# Side-chain changes in a minibinder against a Paracoccus BLUF domain-containing protein

The target is a BLUF domain-containing protein from Paracoccus, and the sequence used here may represent a single domain of it.

Target sequence: MTSEHGPEDGLTHFLYRSNARANFTAEDLRTIVAEARNRNSSCGVTGCLHFEDGLFFQWLEGPKIALDMIIALIRNDPRHEDMTDLSYGPLTARRFADWSMRATDRHRASLLDWFASNQVSTIDRIAYAGSVSAFLVAISV

Starting sequence of the 80-residue minibinder: RRSRAELAARLEELERRVEEQREAEAAESRRRGVRGGSEGLSPEMLRRRRQLWLETLEVARELGEEERARRALRPWLIRQ

Predicted complex (target, then binder):
């Protein structure tokens, strides 16, 4: 296994939550996922997108420059609103290496159930982000 | 074991308690936020929230009312 060599090319992650626009459909979700897979694969980004009860939760990971470009695109995407950054920073190992974008929804696993079962703080920003990220990793195994 | 009528009555009660708990949490957060505090919820409040959350989902699922319960509980999923 080769090690990382360039600090400017270091692995970075981004986690956010947002609201889907009204009348969002399963076909709209498939379109978003297909677009994300094409874009992410071209620049070494991997991640997970979870859709539940009108909410998007997405983890992205990859080279910082590529990730920052994708984040800017996501902030301007008209298919969602009220975007809230949950976490951003360096990452020592990819969590979704096999997935240019893993897509999940409530039928695969429910974040609401996860929060209820794990006594999650929704007040503390760090604990909330940690719980969301733990959920996304757990449902990908 | 519990009848449908008993489950329906319990779900109504749980929904009222969820509303009351959210009001109590909001009041505590305002008190702490005015003082510049961090998390304002006591361990007892957090335990009560978890119990309400779990029981509301359980009762609603047994009654076939899960979507109703999810709408009532959704605010707790979203960080305020």

The site on the target centres on a helix bearing Leu111, Leu112, Phe115 and Ala116, with Leu55 on a nearby strand. Beside this nonpolar surface, Glu52, Asp53 and Asp113 form an acidic cluster near Arg106. Beyond the helix, a loop from Gln119 to Asp124 leads to Arg125 and Tyr128. The binder meets the site mainly through its second and third helices and its C-terminal tail.

Each variant is made from, and compared with, the running best, which is initially the starting design. All structures and binding effects described here, however plausible, are computed rather than measured.

## Glutamine in place of Glu39, lysine in place of Arg47 and tyrosine in place of Leu73

Binder Glu39, in a loop, lies against target Ile123 and the similarly charged Asp124. Arg47, in the binder's second helix, has no consistent partner, while Leu73, in the third, touches target Leu112. Predicted binding after these changes is worse than that of the running best, and they are dropped.

The variant cannot be placed reliably on the target, so its contacts offer no explanation. Tyrosine may crowd target Leu112, but its effect cannot be separated from those of the other changes.

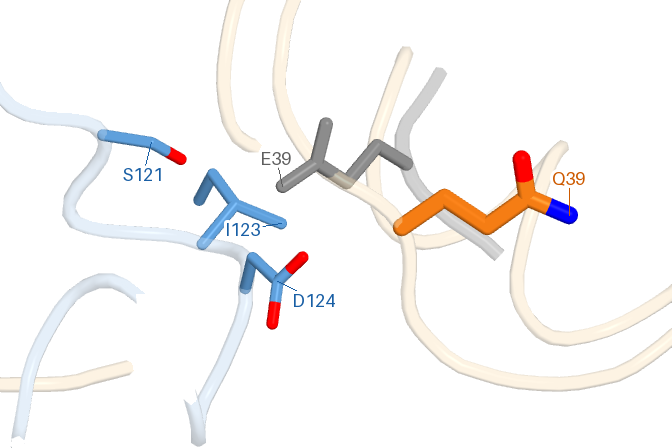
Glutamine in place of binder Glu39 is shown with target Ser121, Ile123 and Asp124, with the old side chain in gray, the new one in orange and target residues in blue. In every panel, a dashed line is a polar contact in that particular model; the discussion ignores those that don't recur across predictions.

## Tyrosine in place of Trp76

Trp76, in the binder's third helix, makes no lasting contact with the target. Relative to the running best, the tyrosine variant is predicted to bind about the same, and tryptophan stays.

Tyrosine grazes target Phe115, Thr122 and Tyr128. Contacts also appear elsewhere, including a hydrogen bond from binder Arg49 to the backbone of target Val120, without evident benefit. Position 76 seems too peripheral to favor either ring.

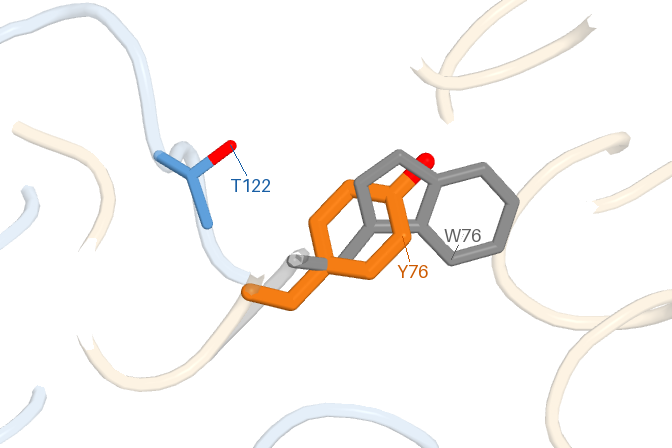
Tyrosine in place of binder Trp76 is shown with target Thr122.

## Valine in place of Leu54

Leu54, in the binder's second helix, rests against target Ala116. The computed verdict on valine here is that it is inconsequential, and leucine is retained.

The shorter side chain only just reaches target Ala116, which suggests that close packing from this position contributes little.

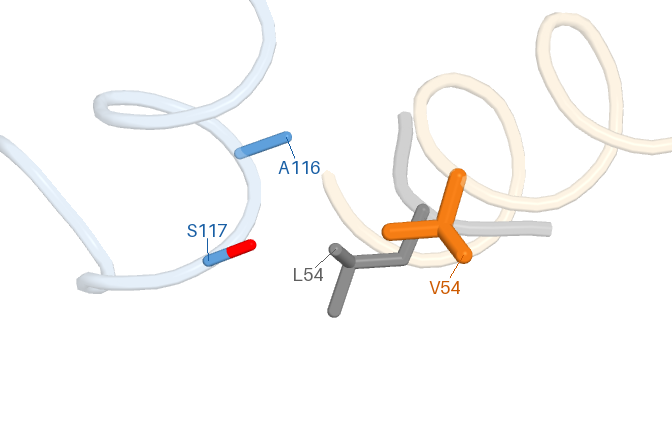
Valine in place of binder Leu54 is shown with target Ala116 and Ser117.

## Lysine in place of Arg79

Arg79, in the binder's tail, lies against target Tyr128 and Arg125, bringing positive charges close together. Per the model, binding with lysine moves neither up nor down, and the running best stands.

The pose of this variant is too uncertain to assign contacts. Lysine keeps the positive charge, so any repulsion from target Arg125 presumably persists.

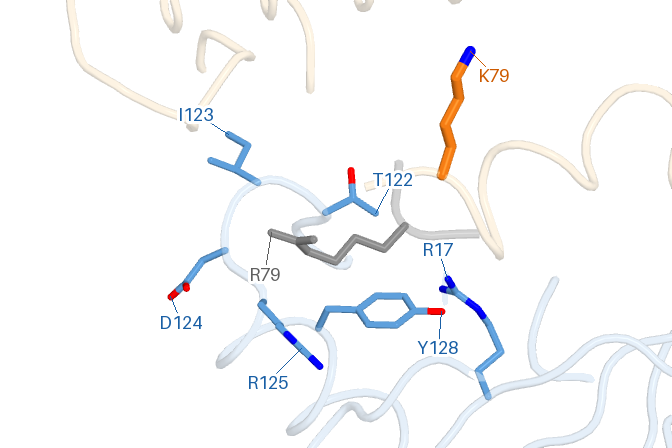
Lysine in place of binder Arg79 is shown with target Arg17, Thr122 to Arg125, and Tyr128.

## Tyrosine in place of Arg79

The same binder arginine, beside target Arg125 and Tyr128, now gives way to an uncharged ring. Predicted binding after this change is better than that of the running best, and Tyr79 is carried forward.

Tyrosine keeps both neighbors and also reaches Thr84 and Leu86 on a target strand. The likely gain combines relief of charge repulsion with broader packing, since an aromatic ring suits both nonpolar side chains and the flat face of an arginine.

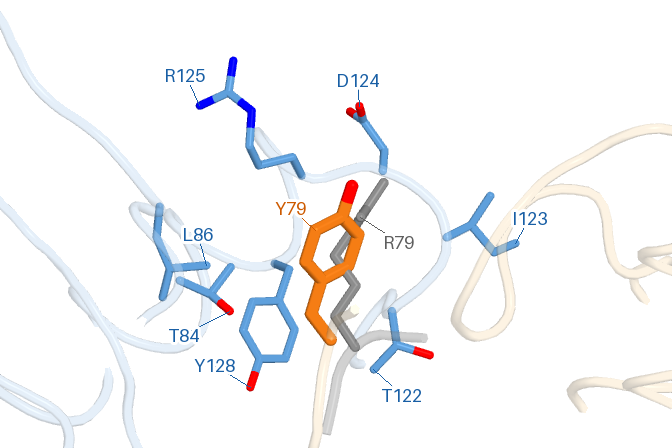
Tyrosine in place of binder Arg79 is shown with target residues including Thr84, Leu86, Arg125 and Tyr128.

## Methionine in place of Trp53

Trp53, in the binder's second helix, covers target Leu112, Phe115 and Ala116. Relative to the running best, the methionine variant is predicted to bind far better, and Met53 is adopted.

Methionine touches the same residues, and binder Leu46 now meets target Gln119. These contacts alone do not explain so large an effect. A slimmer, flexible side chain may let the binder and target helices settle together more easily than the rigid indole does.

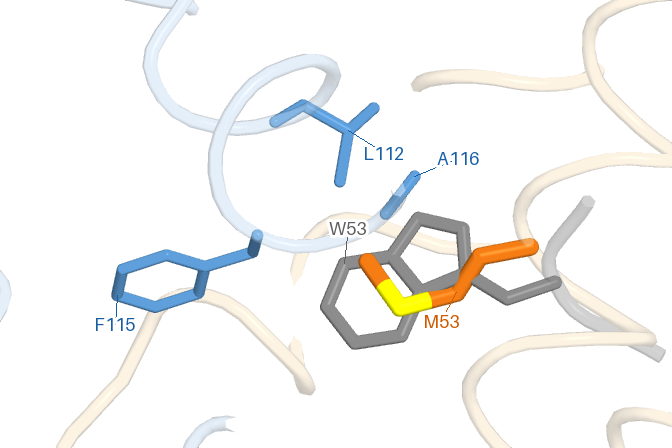
Methionine in place of binder Trp53 is shown with target Leu112, Phe115 and Ala116.

## Glutamate in place of Arg47

In the running best, Arg47 of the binder's second helix brushes target Gln119. Glutamate here is computed to be beneficial, and Glu47 joins the running best.

The glutamate forms a hydrogen bond with target Gln119. Binder Arg50 also gains contact with target Asn118, and binder Gln80 a hydrogen bond to target Thr122. A carboxylate is a good acceptor for a glutamine amide, so it plausibly turns a loose contact into a specific one.

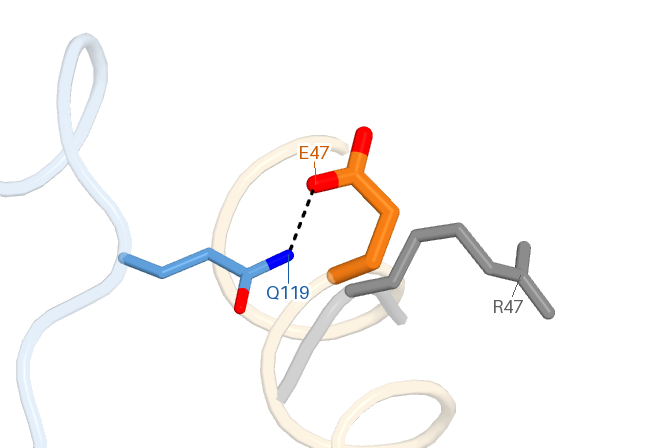
Glutamate in place of binder Arg47 is shown with target Gln119.

## Arginine in place of Glu39, alanine in place of Gly40 and valine in place of Ile78

In the binder's loop, Glu39 now only skims target Ile123, and Gly40 has no regular partner. Ile78, in the tail, contacts target Arg17 and Leu55. Modelled binding after these changes moves neither up nor down, and none is kept.

Arg39 lies against target Ile123, Ala40 grazes that residue, and Val78 preserves the partners of isoleucine. These positions appear tolerant, although opposing effects could cancel.

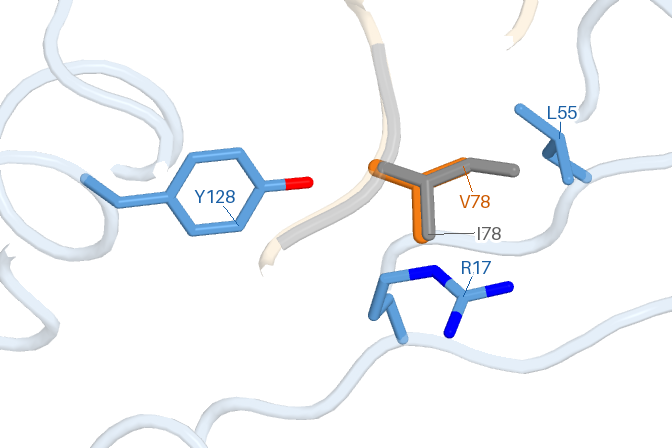
Valine in place of binder Ile78 is shown with target Arg17, Leu55 and Tyr128.

## Phenylalanine in place of Tyr79

Binder Tyr79 now sits among target Thr84, Leu86, Thr122, Ile123, Arg125 and Tyr128. Predicted binding with phenylalanine is on par with that of the running best, so tyrosine remains.

Phenylalanine keeps all these neighbors. The ring, rather than its hydroxyl group, therefore seems to account for the advantage over arginine and lysine.

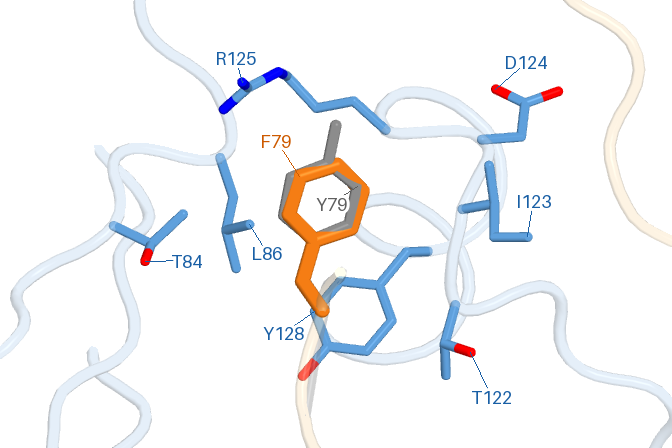
Phenylalanine in place of binder Tyr79 is shown with target Thr84, Leu86, Thr122 to Arg125, and Tyr128.

## Tyrosine in place of Arg70

Arg70, in the binder's third helix, forms salt bridges with target Glu52, Asp53 and Asp113. It also hydrogen bonds to target Ser110 and lies against Leu112 and the positively charged Arg106. Relative to the running best, the tyrosine variant is expected to bind worse, and arginine stays.

Tyrosine touches target Arg106, Ser110 and Leu112 and hydrogen bonds to Asp113, but the salt bridges disappear. Binder Leu57 shifts from target Leu112 to Asp113, and binder Gln80 loses target Thr122. A neutral ring probably cannot replace a positive charge within this acidic cluster.

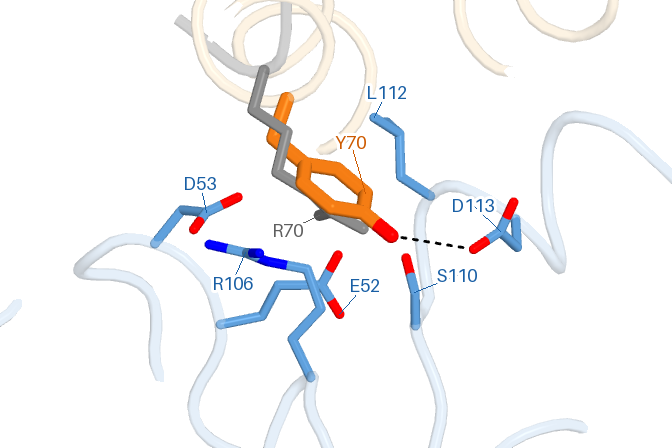
Tyrosine in place of binder Arg70 is shown with target Glu52, Asp53, Arg106, Ser110, Leu112 and Asp113.

## Leucine in place of Arg50

Arg50, in the binder's second helix, hydrogen bonds to the backbone of target Ala116 and lies along Ala116 and Asn118. Per the model, binding with leucine moves sharply downward, and the change is discarded.

Leucine touches only target Gln119. Binder Leu46 loses that same residue, and binder Tyr79 loses target Thr84 and Thr122. Arginine likely anchors the end of the target helix through a backbone carbonyl, an interaction that a leucine side chain cannot make.

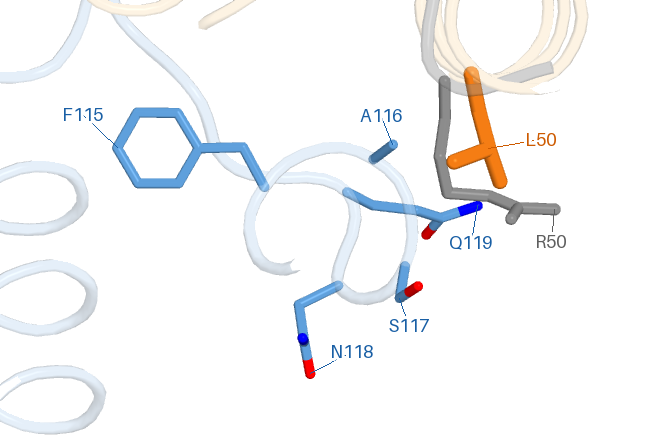
Leucine in place of binder Arg50 is shown with target Phe115 to Gln119.

## Asparagine in place of Arg74

Arg74, in the binder's third helix, hydrogen bonds to the backbone of target Asp53 and touches target Leu55. Predicted binding with asparagine matches that of the running best, which is unchanged.

Asparagine makes no persistent contact, and the binder shifts on the target. Binder Leu46 gains a backbone hydrogen bond to target Gln119, while binder Glu47 and Arg49 lose theirs to target Gln119 and Val120, respectively. Either Arg74 contributes little or the new pose compensates for its loss.

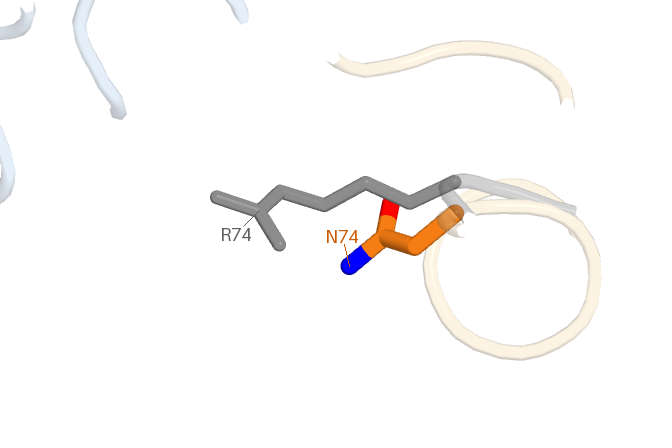
Asparagine in place of binder Arg74 is shown with the old binder laid onto the new pose and no target residue near enough to draw.

## Serine in place of Glu39, phenylalanine in place of Leu41 and leucine in place of Met53

Binder loop residues Glu39 and Leu41 both meet target Ile123, the former only faintly, while binder Met53 covers target Leu112, Phe115 and Ala116. Relative to the running best, this variant is predicted to bind about the same and is not adopted.

Ser39 skims target Ser121 and Asp124, while Phe41 and Leu53 keep their predecessors' partners. Preserved nonpolar contacts may explain the result, though the individual effects are unresolved.

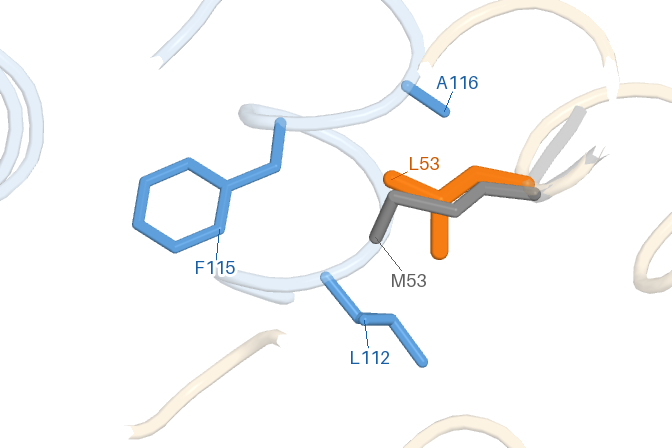
Leucine in place of binder Met53, within the combined variant, is shown with target Leu112, Phe115 and Ala116.

## Leucine in place of Met53

Here only binder Met53 changes, opposite target Leu112, Phe115 and Ala116. Leucine alone is computed to be inconsequential, and methionine stays.

Leucine covers the same patch. Because both side chains fare better in prediction than tryptophan, the preference seems to be for moderate nonpolar bulk, with no special need for methionine's sulfur or flexibility.

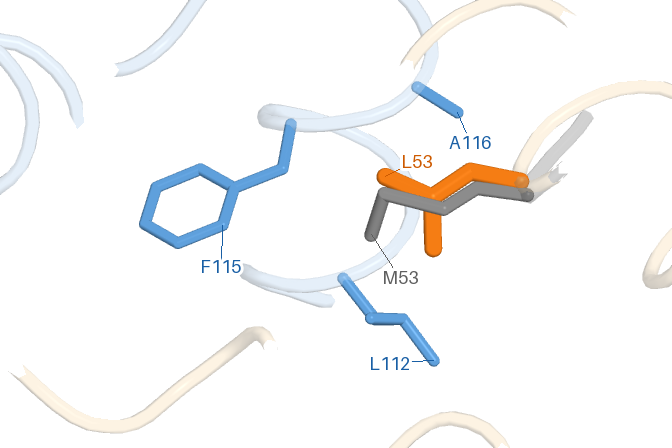
Leucine in place of binder Met53 is shown with target Leu112, Phe115 and Ala116.

## Methionine in place of Gly40

Gly40, in the binder's loop, has no sustained contact with the target. Modelled binding with methionine neither rises nor falls, and glycine is retained.

The new side chain reaches target Asp124. A nonpolar group probably gains little from lying against a charged loop residue.

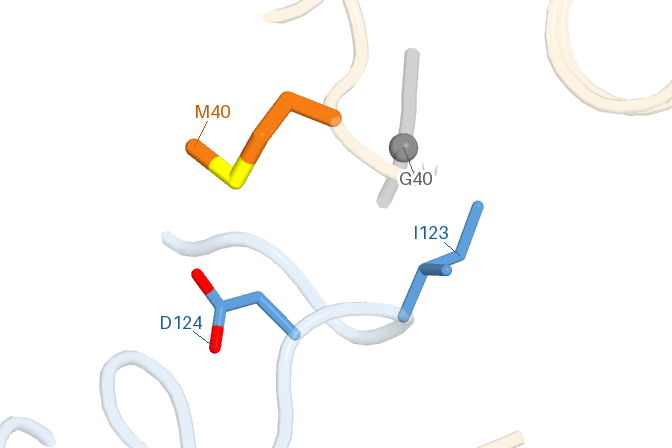
Methionine in place of binder Gly40 is shown with target Ile123 and Asp124.

## Arginine in place of Leu54

Leu54 of the binder's second helix still rests on target Ala116. Predicted binding with arginine is on par with that of the running best, and leucine stays.

Arginine makes only glancing contact with target Ala116. Elsewhere, binder Arg50 gains target Ser117, and binder Gln80 loses its hydrogen bond to target Thr122. As with valine, the result suggests a permissive position at the edge of the interface.

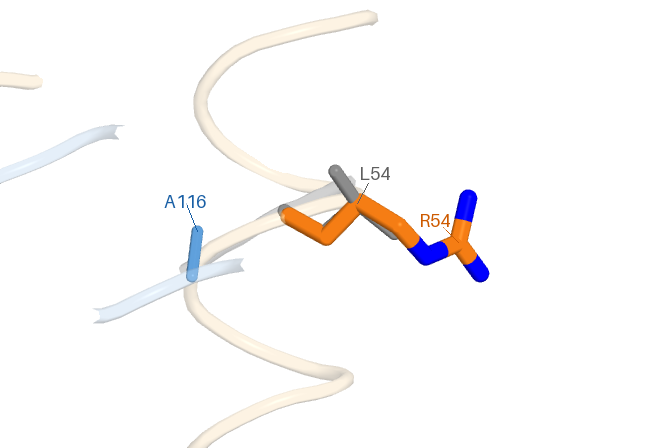
Arginine in place of binder Leu54 is shown with target Ala116.

## Glutamine in place of Arg49, alanine in place of Leu54 and phenylalanine in place of Tyr79

Arg49, in the binder's second helix, hydrogen bonds to target Thr122 and the Val120 backbone. Binder Leu54 touches target Ala116, and binder Tyr79 lies between the target's Thr84 and Leu86 and its stretch from Thr122 to Tyr128. Predicted binding after these changes is better than that of the running best, and all are carried forward.

Gln49 keeps only the bond to target Val120, Ala54 hardly reaches target Ala116, and Phe79 exchanges target Thr84 for Asp124. Binder Leu46 gains target Ser121, while binder Met53 loses target Leu112. These contacts do not readily explain the improvement. Phe79 alone is predicted to be neutral, and neither Gln49 nor Ala54 is tested singly, so the credit belongs to the combination.

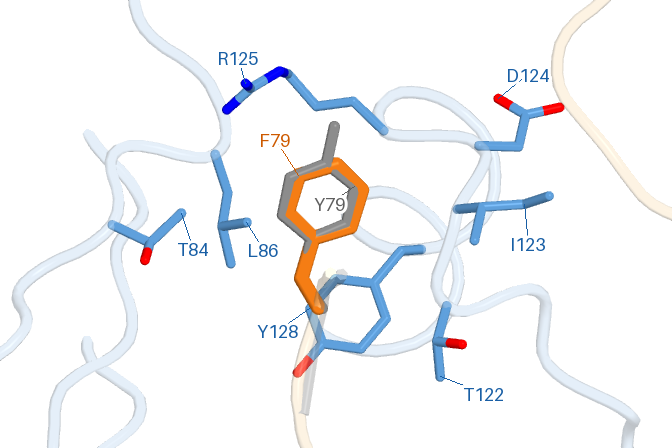
Phenylalanine in place of binder Tyr79, within the combined variant, is shown with target Thr84, Leu86, Thr122 to Arg125, and Tyr128.

## The final design and what the target favors

The best design overall carries Glu47, Gln49, Met53, Ala54 and Phe79. It is predicted to bind far better than the starting design, and its interface is modelled with confidence.

Final sequence: RRSRAELAARLEELERRVEEQREAEAAESRRRGVRGGSEGLSPEMLERQRQLMAETLEVARELGEEERARRALRPWLIFQ

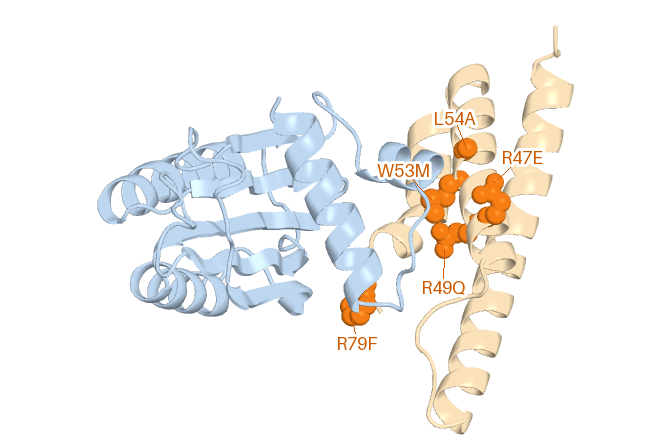
The whole final complex is shown with the target in pale blue, the binder in pale orange and side chains that differ from the start as orange spheres.

The predictions favor arginine at binder position 50, bonded to the backbone of target Ala116, and at position 70, within the target's acidic cluster. Position 53 does best with a medium-sized nonpolar side chain, methionine or leucine, against the target helix. Position 79 favors an uncharged aromatic ring beside target Leu86, Arg125 and Tyr128, and position 47 a glutamate facing target Gln119.

Binder Leu57, Leu73 and Leu77 complete the modelled nonpolar core around target Leu112, while binder Arg61 and Glu67 pair with target Asp113 and Arg106, respectively, although none is changed in isolation. Binder positions 40, 54, 74 and 76 tolerate the substitutions tried.

The predictions argue against a bulky tryptophan at position 53, a positive charge at position 79, and giving up the polar bonds of Arg50 or Arg70 for a nonpolar or aromatic side chain.